The target is an HTH cro/C1-type domain-containing protein, with this sequence: MKNRVKEFRIEYGITQQELADKVSVSSRTIISLEKQKYNPSVLLAYKIASVFNLSIEETFIFDEDDK

The starting binder is a nanobody: QVQLQESGGGLVAAGGSLRLSCAASGNVSSIYVRGWYRQAPGKERELVASIFRRGGTKYADSVKGRFTISRDNAKNTVYLAMASLKPEDTAVYYCAAIVNVDDVDDQNLAEAYDYWGQGTQVTVSS

A model of the two together, with the target as the first chain:
């Protein structure tokens, strides 16, 4: 699943570990998500988007392969 | 295509203050992070401060509490205010920018900077 998590995280100047702490996961989970090697649960996606004050759809990119 | 130009370097006595400026031109809307390096003779370059697009800042431990990075978006200019200067702060100071977010590595932010200025000398006399 494509996403803009790294872009927004860097705009805010927070590390992968800092984001992981904010949404109660390991930094390994954030690293895997940014490399598009992990599809988050709906709850995790919502928590991440909320850190950036964005919607899930603004943070995560859905295409035909995700339908 | 970003161009960076430093100014404000010079000679200052220990304990003194100095403010460096870095004007950016070209495709400045593409910049994610701006920062300051320094390199003393015979030493490796060191990333001393960064300012992120949303205003967050990070500092090297060696300058925390003494240096402040700030910006003026209207002038596309980033500043490094240096206070309580020490002889070991003597170096060429470079401003720098990251335009490619994919190159950013939290473990090695210093290696992600794509563009540098030409440098300005800061000399702190004892």
């Amino acid at each position: 699943m494509k996403n803009r998590v790294k872009e927004f995280r860097i705009e805010y100047g927070i590390t992968q570990q800092e984001l992981a702490d904010k949404v109660s996961v390991s930094s390994r989970t954030i690293i895997s998500l940014e490399k598009q090697k992990y599809n988050p649960s709906v709850l995790l996606a919502y928590k991440i988007a909320s850190v950036f004050n964005l919607s899930i759809e603004e943070t995560f990119i859905f295409d035909e392969d995700d339908k | 295509q970003v161009q960076l130009q430093e100014s404000g370097g010079g000679l200052v006595a220990a304990g003194g203050s100095l403010r460096l400026s870095c004007a950016a031109s070209g495709n400045v809307s593409s910049i994610y992070v701006r920062g300051w390096y320094r390199q003393a003779p015979g030493k490796e370059r060191e990333l001393v401060a960064s300012i992120f697009r949303r205003g967050g800042t990070k500092y090297a431990d060696s300058v925390k509490g003494r240096f402040t990075i700030s910006r003026d978006n209207a002038k596309n200019t980033v500043y490094l205010a240096m206070a309580s200067l020490k002889p070991e702060d003597t170096a060429v100071y470079y401003c720098a920018a990251i335009v490619n977010v994919d190159d950013v590595d939290d473990q090695n932010l210093a290696e992600a900077y794509d563009y540098w200025g030409q440098g300005t000398q800061v000399t702190v006399s004892s």

The site comprises the target's helical residues K6, E7, R9, I10, E11, Y12 and Q16, and its loop residues G13 and T15. Numbering is sequential along each chain, without an antibody scheme. All structures and binding outcomes here come from computational prediction, not measurement.

## D106K

In the binder's CDR3, D106 forms a salt bridge with target R9, packs against T15 and Q16, and hydrogen-bonds to Q16's backbone. What does D106K do to binding?

Predicted binding suffers, and the starting design remains the running best. The candidate has no reliable pose, plausibly because lysine puts a positive charge beside R9.

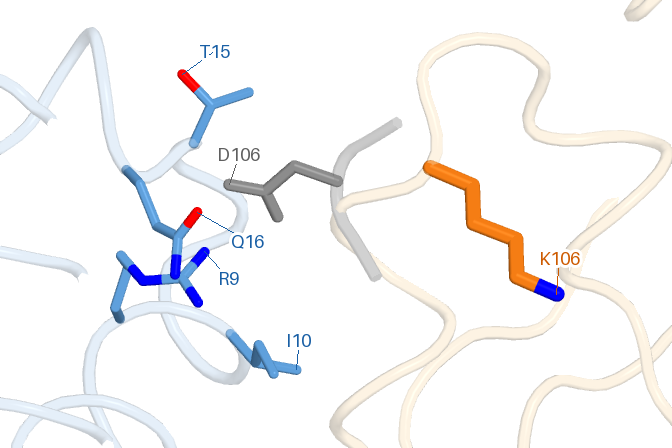
D106K near target R9, I10, T15 and Q16, with the old side chain gray, the new one orange and target residues blue. The close-ups each come from a single predicted structure, whose polar contacts are dashed; the text goes by what most predictions agree on, which may be fewer bonds.

## G56T

G56, in CDR2, only grazes target Y12. Does G56T leave binding unchanged?

No, predicted binding goes up, and this becomes the running best. Threonine hydrogen-bonds to Y12's backbone and rests against G13. Its short polar side chain seems well suited to this stretch of accessible main chain.

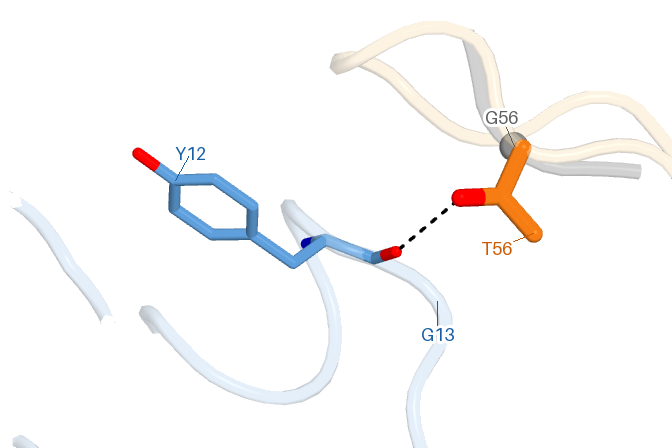
G56T beside target Y12 and G13.

## Y32G+D106Y

Y32, in CDR1, hydrogen-bonds to target E7 and lies against E7 and E11, while D106 holds R9, T15 and Q16. Does binding rise after Y32G+D106Y?

No, it is predicted to fall steeply, and no dependable pose emerges. Losing either the aromatic ring or the negative charge could be responsible; this candidate cannot separate them.

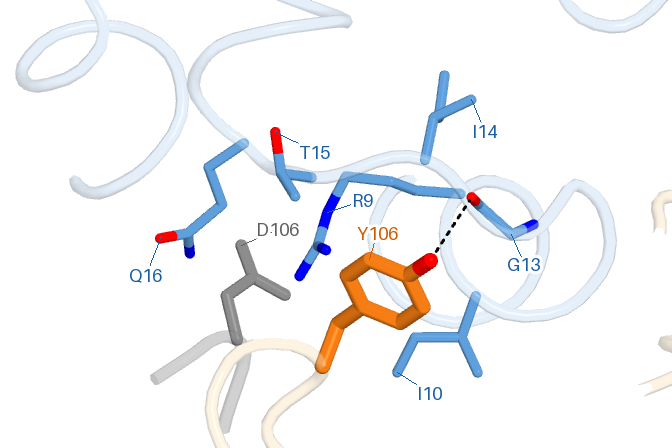
D106Y near target R9, T15 and Q16.

## D106E

D106 pairs with target R9, touches T15 and bonds to Q16's backbone. How does the conservative substitution D106E affect binding?

Modelled binding suffers. Glutamate keeps the salt bridge and the T15 contact but loses the hydrogen bond to Q16. One extra carbon probably places the carboxylate too far out to serve both partners.

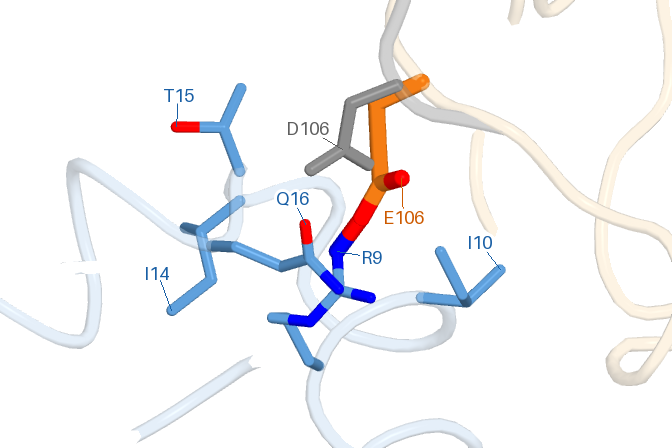
D106E near target R9, T15 and Q16.

## V101Y

V101, in CDR3, sits against target E7 and I10. Is binding the same after V101Y?

No, computed binding goes up, so Y101 joins T56 in the running best. Tyrosine keeps both contacts and adds K6. Its broad ring likely covers more of the helix, where even charged side chains offer nonpolar stems.

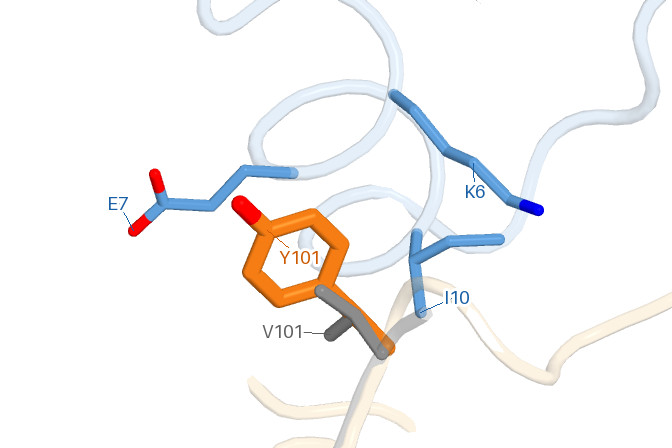
V101Y against target K6, E7 and I10.

## D102V

D102, in CDR3, meets target K6 through a backbone hydrogen bond and a salt bridge. Does D102V raise binding?

No, binding falls in the prediction. The backbone bond survives and the salt bridge disappears, while binder D106 gains contact with Q16. The cost could come from the missing charge or from valine's branched shape.

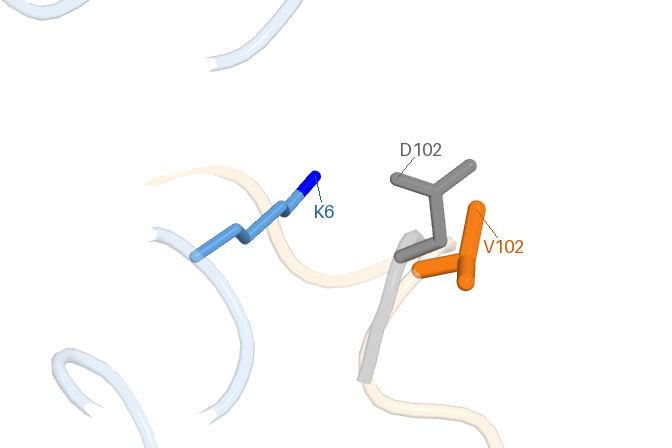
D102V beside target K6.

## D102A

The running best still has D102, with both links to target K6. What effect does D102A have?

Predicted binding is essentially unaltered, and D102 stays. Alanine also keeps the backbone bond and gives up the salt bridge. The charge therefore seems dispensable, which points to shape as valine's problem.

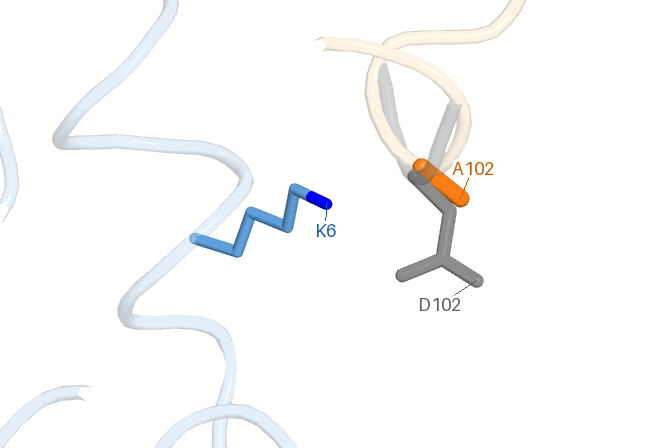
D102A beside target K6.

## D106Q

D106 engages target R9, T15 and the backbone of Q16. Does D106Q leave binding as it is?

No, modelled binding goes down sharply. Only the T15 contact remains. Glutamine is about as long as glutamate but neutral, so its larger loss suggests that the charge pairing with R9 matters in addition to length.

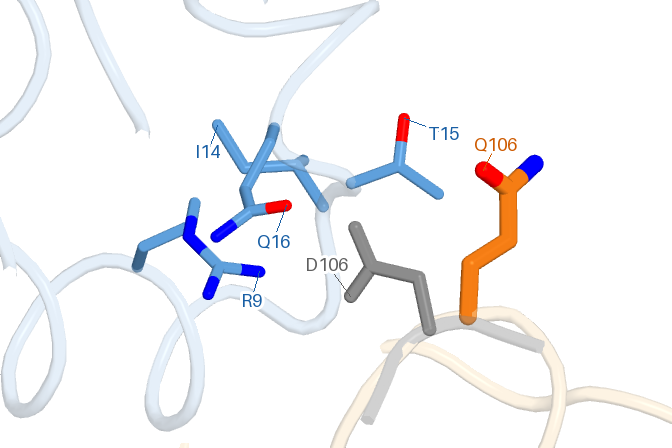
D106Q near target R9, T15 and Q16.

## R54K+D103G

R54, in CDR2, packs against target E11 and Y12, makes a salt bridge and a backbone-to-backbone hydrogen bond with E11, and hydrogen-bonds to Y12. D103, in CDR3, has no lasting contact. Does binding rise with R54K+D103G?

Yes, it is predicted to rise, and both substitutions enter the running best. K54 keeps the packing and backbone bond but loses the other two links. G103 brushes K6, and binder R53 gains a backbone-to-backbone bond with E11. The loops may settle more comfortably, but neither substitution can be credited alone.

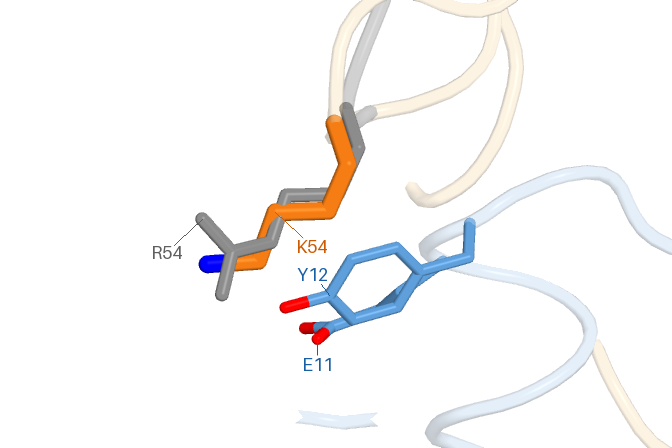
R54K beside target E11 and Y12.

## D102A with K54 and G103

D102 now holds target K6 only through a backbone hydrogen bond. What does D102A do in this setting?

Computed binding is about the same, and the running best stands. Alanine preserves the bond, as expected for a main-chain interaction.

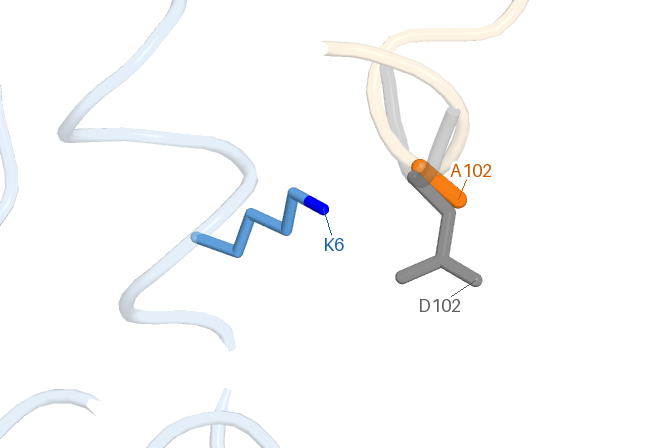
D102A next to target K6.

## V104L

V104, in CDR3, makes a backbone hydrogen bond to target K6 and packs against I10. Does V104L leave binding unchanged?

No, predicted binding drops a long way. Leucine keeps both contacts, and binder Y32 even gains one with I10, so the contacts do not explain the loss. Perhaps the longer side chain fits this spot poorly.

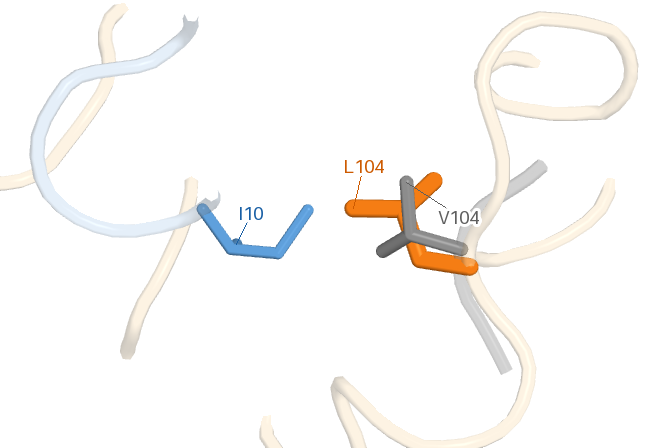
V104L against target I10.

## D102A+L109M

D102 has its backbone bond to target K6, while L109, also in CDR3, makes no persistent contact. Does binding rise after D102A+L109M?

No, it stays roughly flat in the model, and neither substitution is kept. The K6 bond remains, and M109 finds no steady partner either. Binder T56 loses its packing against G13, apparently at little cost.

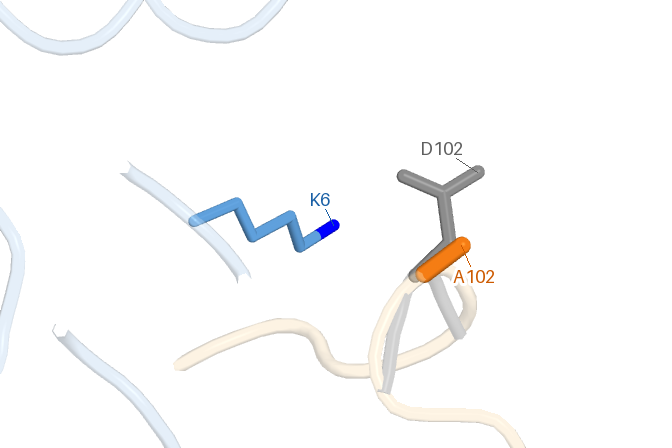
D102A near target K6.

## Y32A+F52L

Y32 bonds to target E7 and packs against E7 and E11; F52, in CDR2, covers G13. How does Y32A+F52L affect binding?

Predicted binding suffers badly, and the candidate cannot be placed with confidence. Two flat rings give way to smaller side chains, likely leaving gaps, though their separate contributions are unknown.

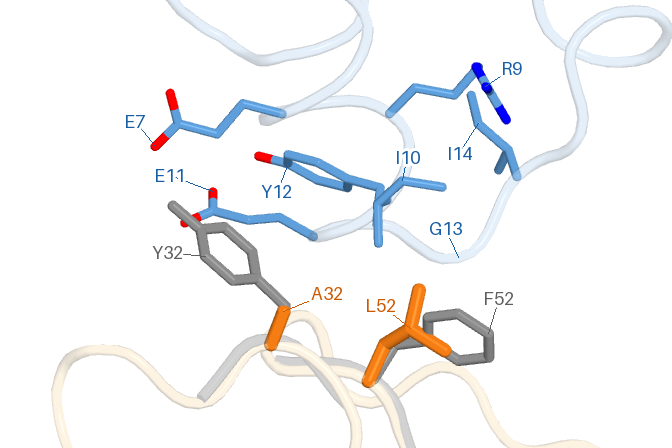
Y32A+F52L laid onto the earlier design's pose, near target E7, I10, E11 and G13.

## Y32E+K54S

Y32 lies against target E7 and E11, while K54 packs against E11 and Y12 and bonds to E11's backbone. Is binding unchanged by Y32E+K54S?

No, computed binding goes far down, with no trustworthy pose. E32 would face two target glutamates, and serine lacks lysine's reach and charge. Either could account for the loss.

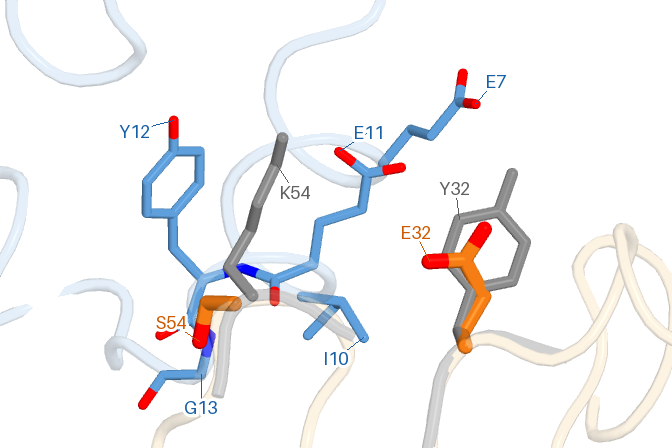
Y32E+K54S laid onto the earlier design's pose, near target E7, E11 and Y12.

## E111A

E111, in CDR3, has no steady partner on the target. Does E111A make binding rise?

No, predicted binding stays about level, so E111 remains. Alanine finds no partner either, consistent with a position outside the interface.

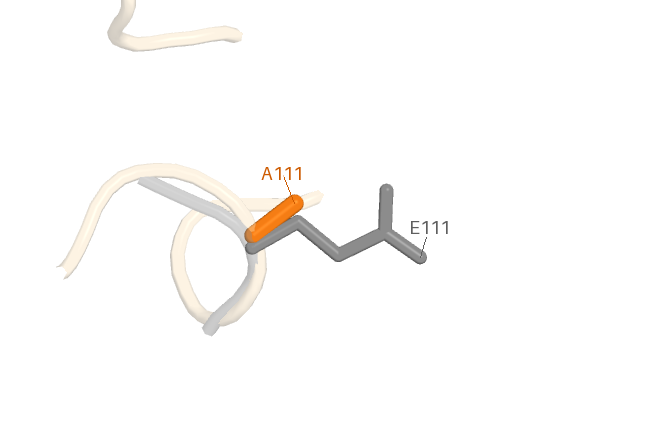
E111A, with no target residue close enough to be drawn.

## K54N

K54 rests against target E11 and Y12 and pairs its backbone with that of E11. What is the effect of K54N?

Modelled binding suffers severely, and the pose becomes uncertain. Arginine and lysine both work here, which suggests a need for a long, positive side chain beside this acidic patch, even without a steady salt bridge.

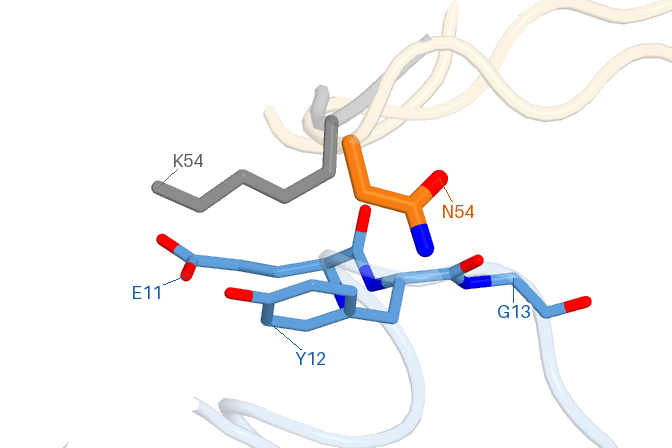
K54N laid onto the earlier design's pose, near target E11, Y12 and G13.

## T56G

T56 bonds to the backbone of target Y12 and touches G13. Does reverting it with T56G leave binding unchanged?

No, predicted binding goes down, so threonine stays. Glycine merely skims Y12, and binder K58 loses its hydrogen bond to G13's backbone. Threonine may thus support its neighbour as well as making its own contacts.

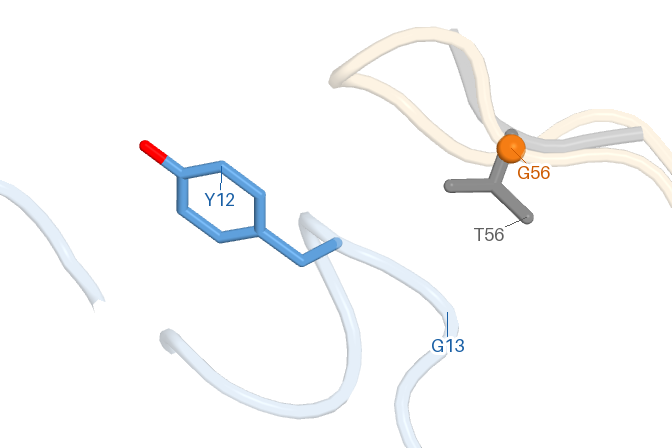
T56G beside target Y12 and G13.

## D106Y

D106 still links target R9, T15 and Q16. Does binding rise with D106Y on its own?

No, it falls heavily in the prediction, leaving no convincing pose. A bulky neutral ring presumably cannot replace the compact carboxylate. This substitution could by itself explain the result of Y32G+D106Y.

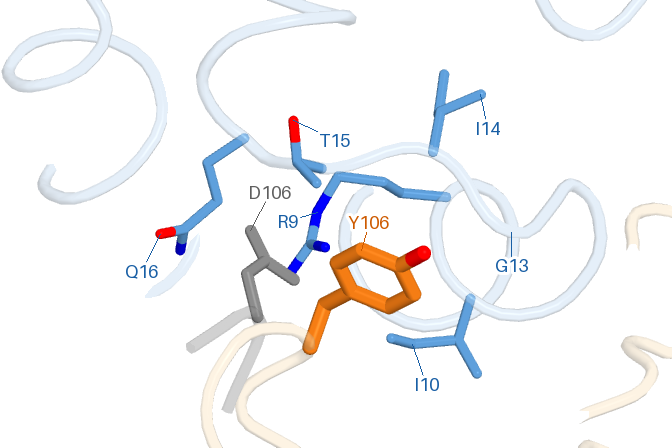
D106Y near target R9, I10, T15 and Q16.

## What this target wants

The overall best carries R54K+G56T+V101Y+D103G: QVQLQESGGGLVAAGGSLRLSCAASGNVSSIYVRGWYRQAPGKERELVASIFRKGTTKYADSVKGRFTISRDNAKNTVYLAMASLKPEDTAVYYCAAIVNYDGVDDQNLAEAYDYWGQGTQVTVSS

It is predicted to bind far better than the starting design, with moderate confidence in the modelled interface.

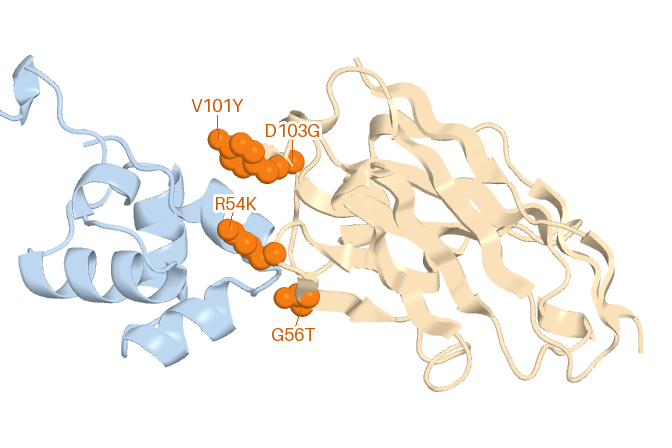
The final complex, with the target pale blue, the binder pale orange and side chains that differ from the start as orange spheres.

In the binder's CDR3, the predictions favor aspartate at 106, with the charge for target R9 and the length for Q16's backbone. Longer, neutral and positive replacements all fare worse. They favor tyrosine at 101 across target K6, E7 and I10, and valine over leucine at 104. Position 102 works through its backbone, accepting aspartate or alanine but disfavoring valine. Positions 109 and 111 appear tolerant.

In CDR2, the predictions favor a long, positive residue at 54 beside target E11 and Y12, and threonine at 56 to bond with Y12's backbone. Asparagine at 54 and glycine at 56 are best avoided. Lysine at 54 earns its place only together with glycine at 103. Binder R53 and K58 add bonds to target E11 and G13 but are untested. Keeping the rings of Y32 and F52 is prudent, although neither is ever changed alone.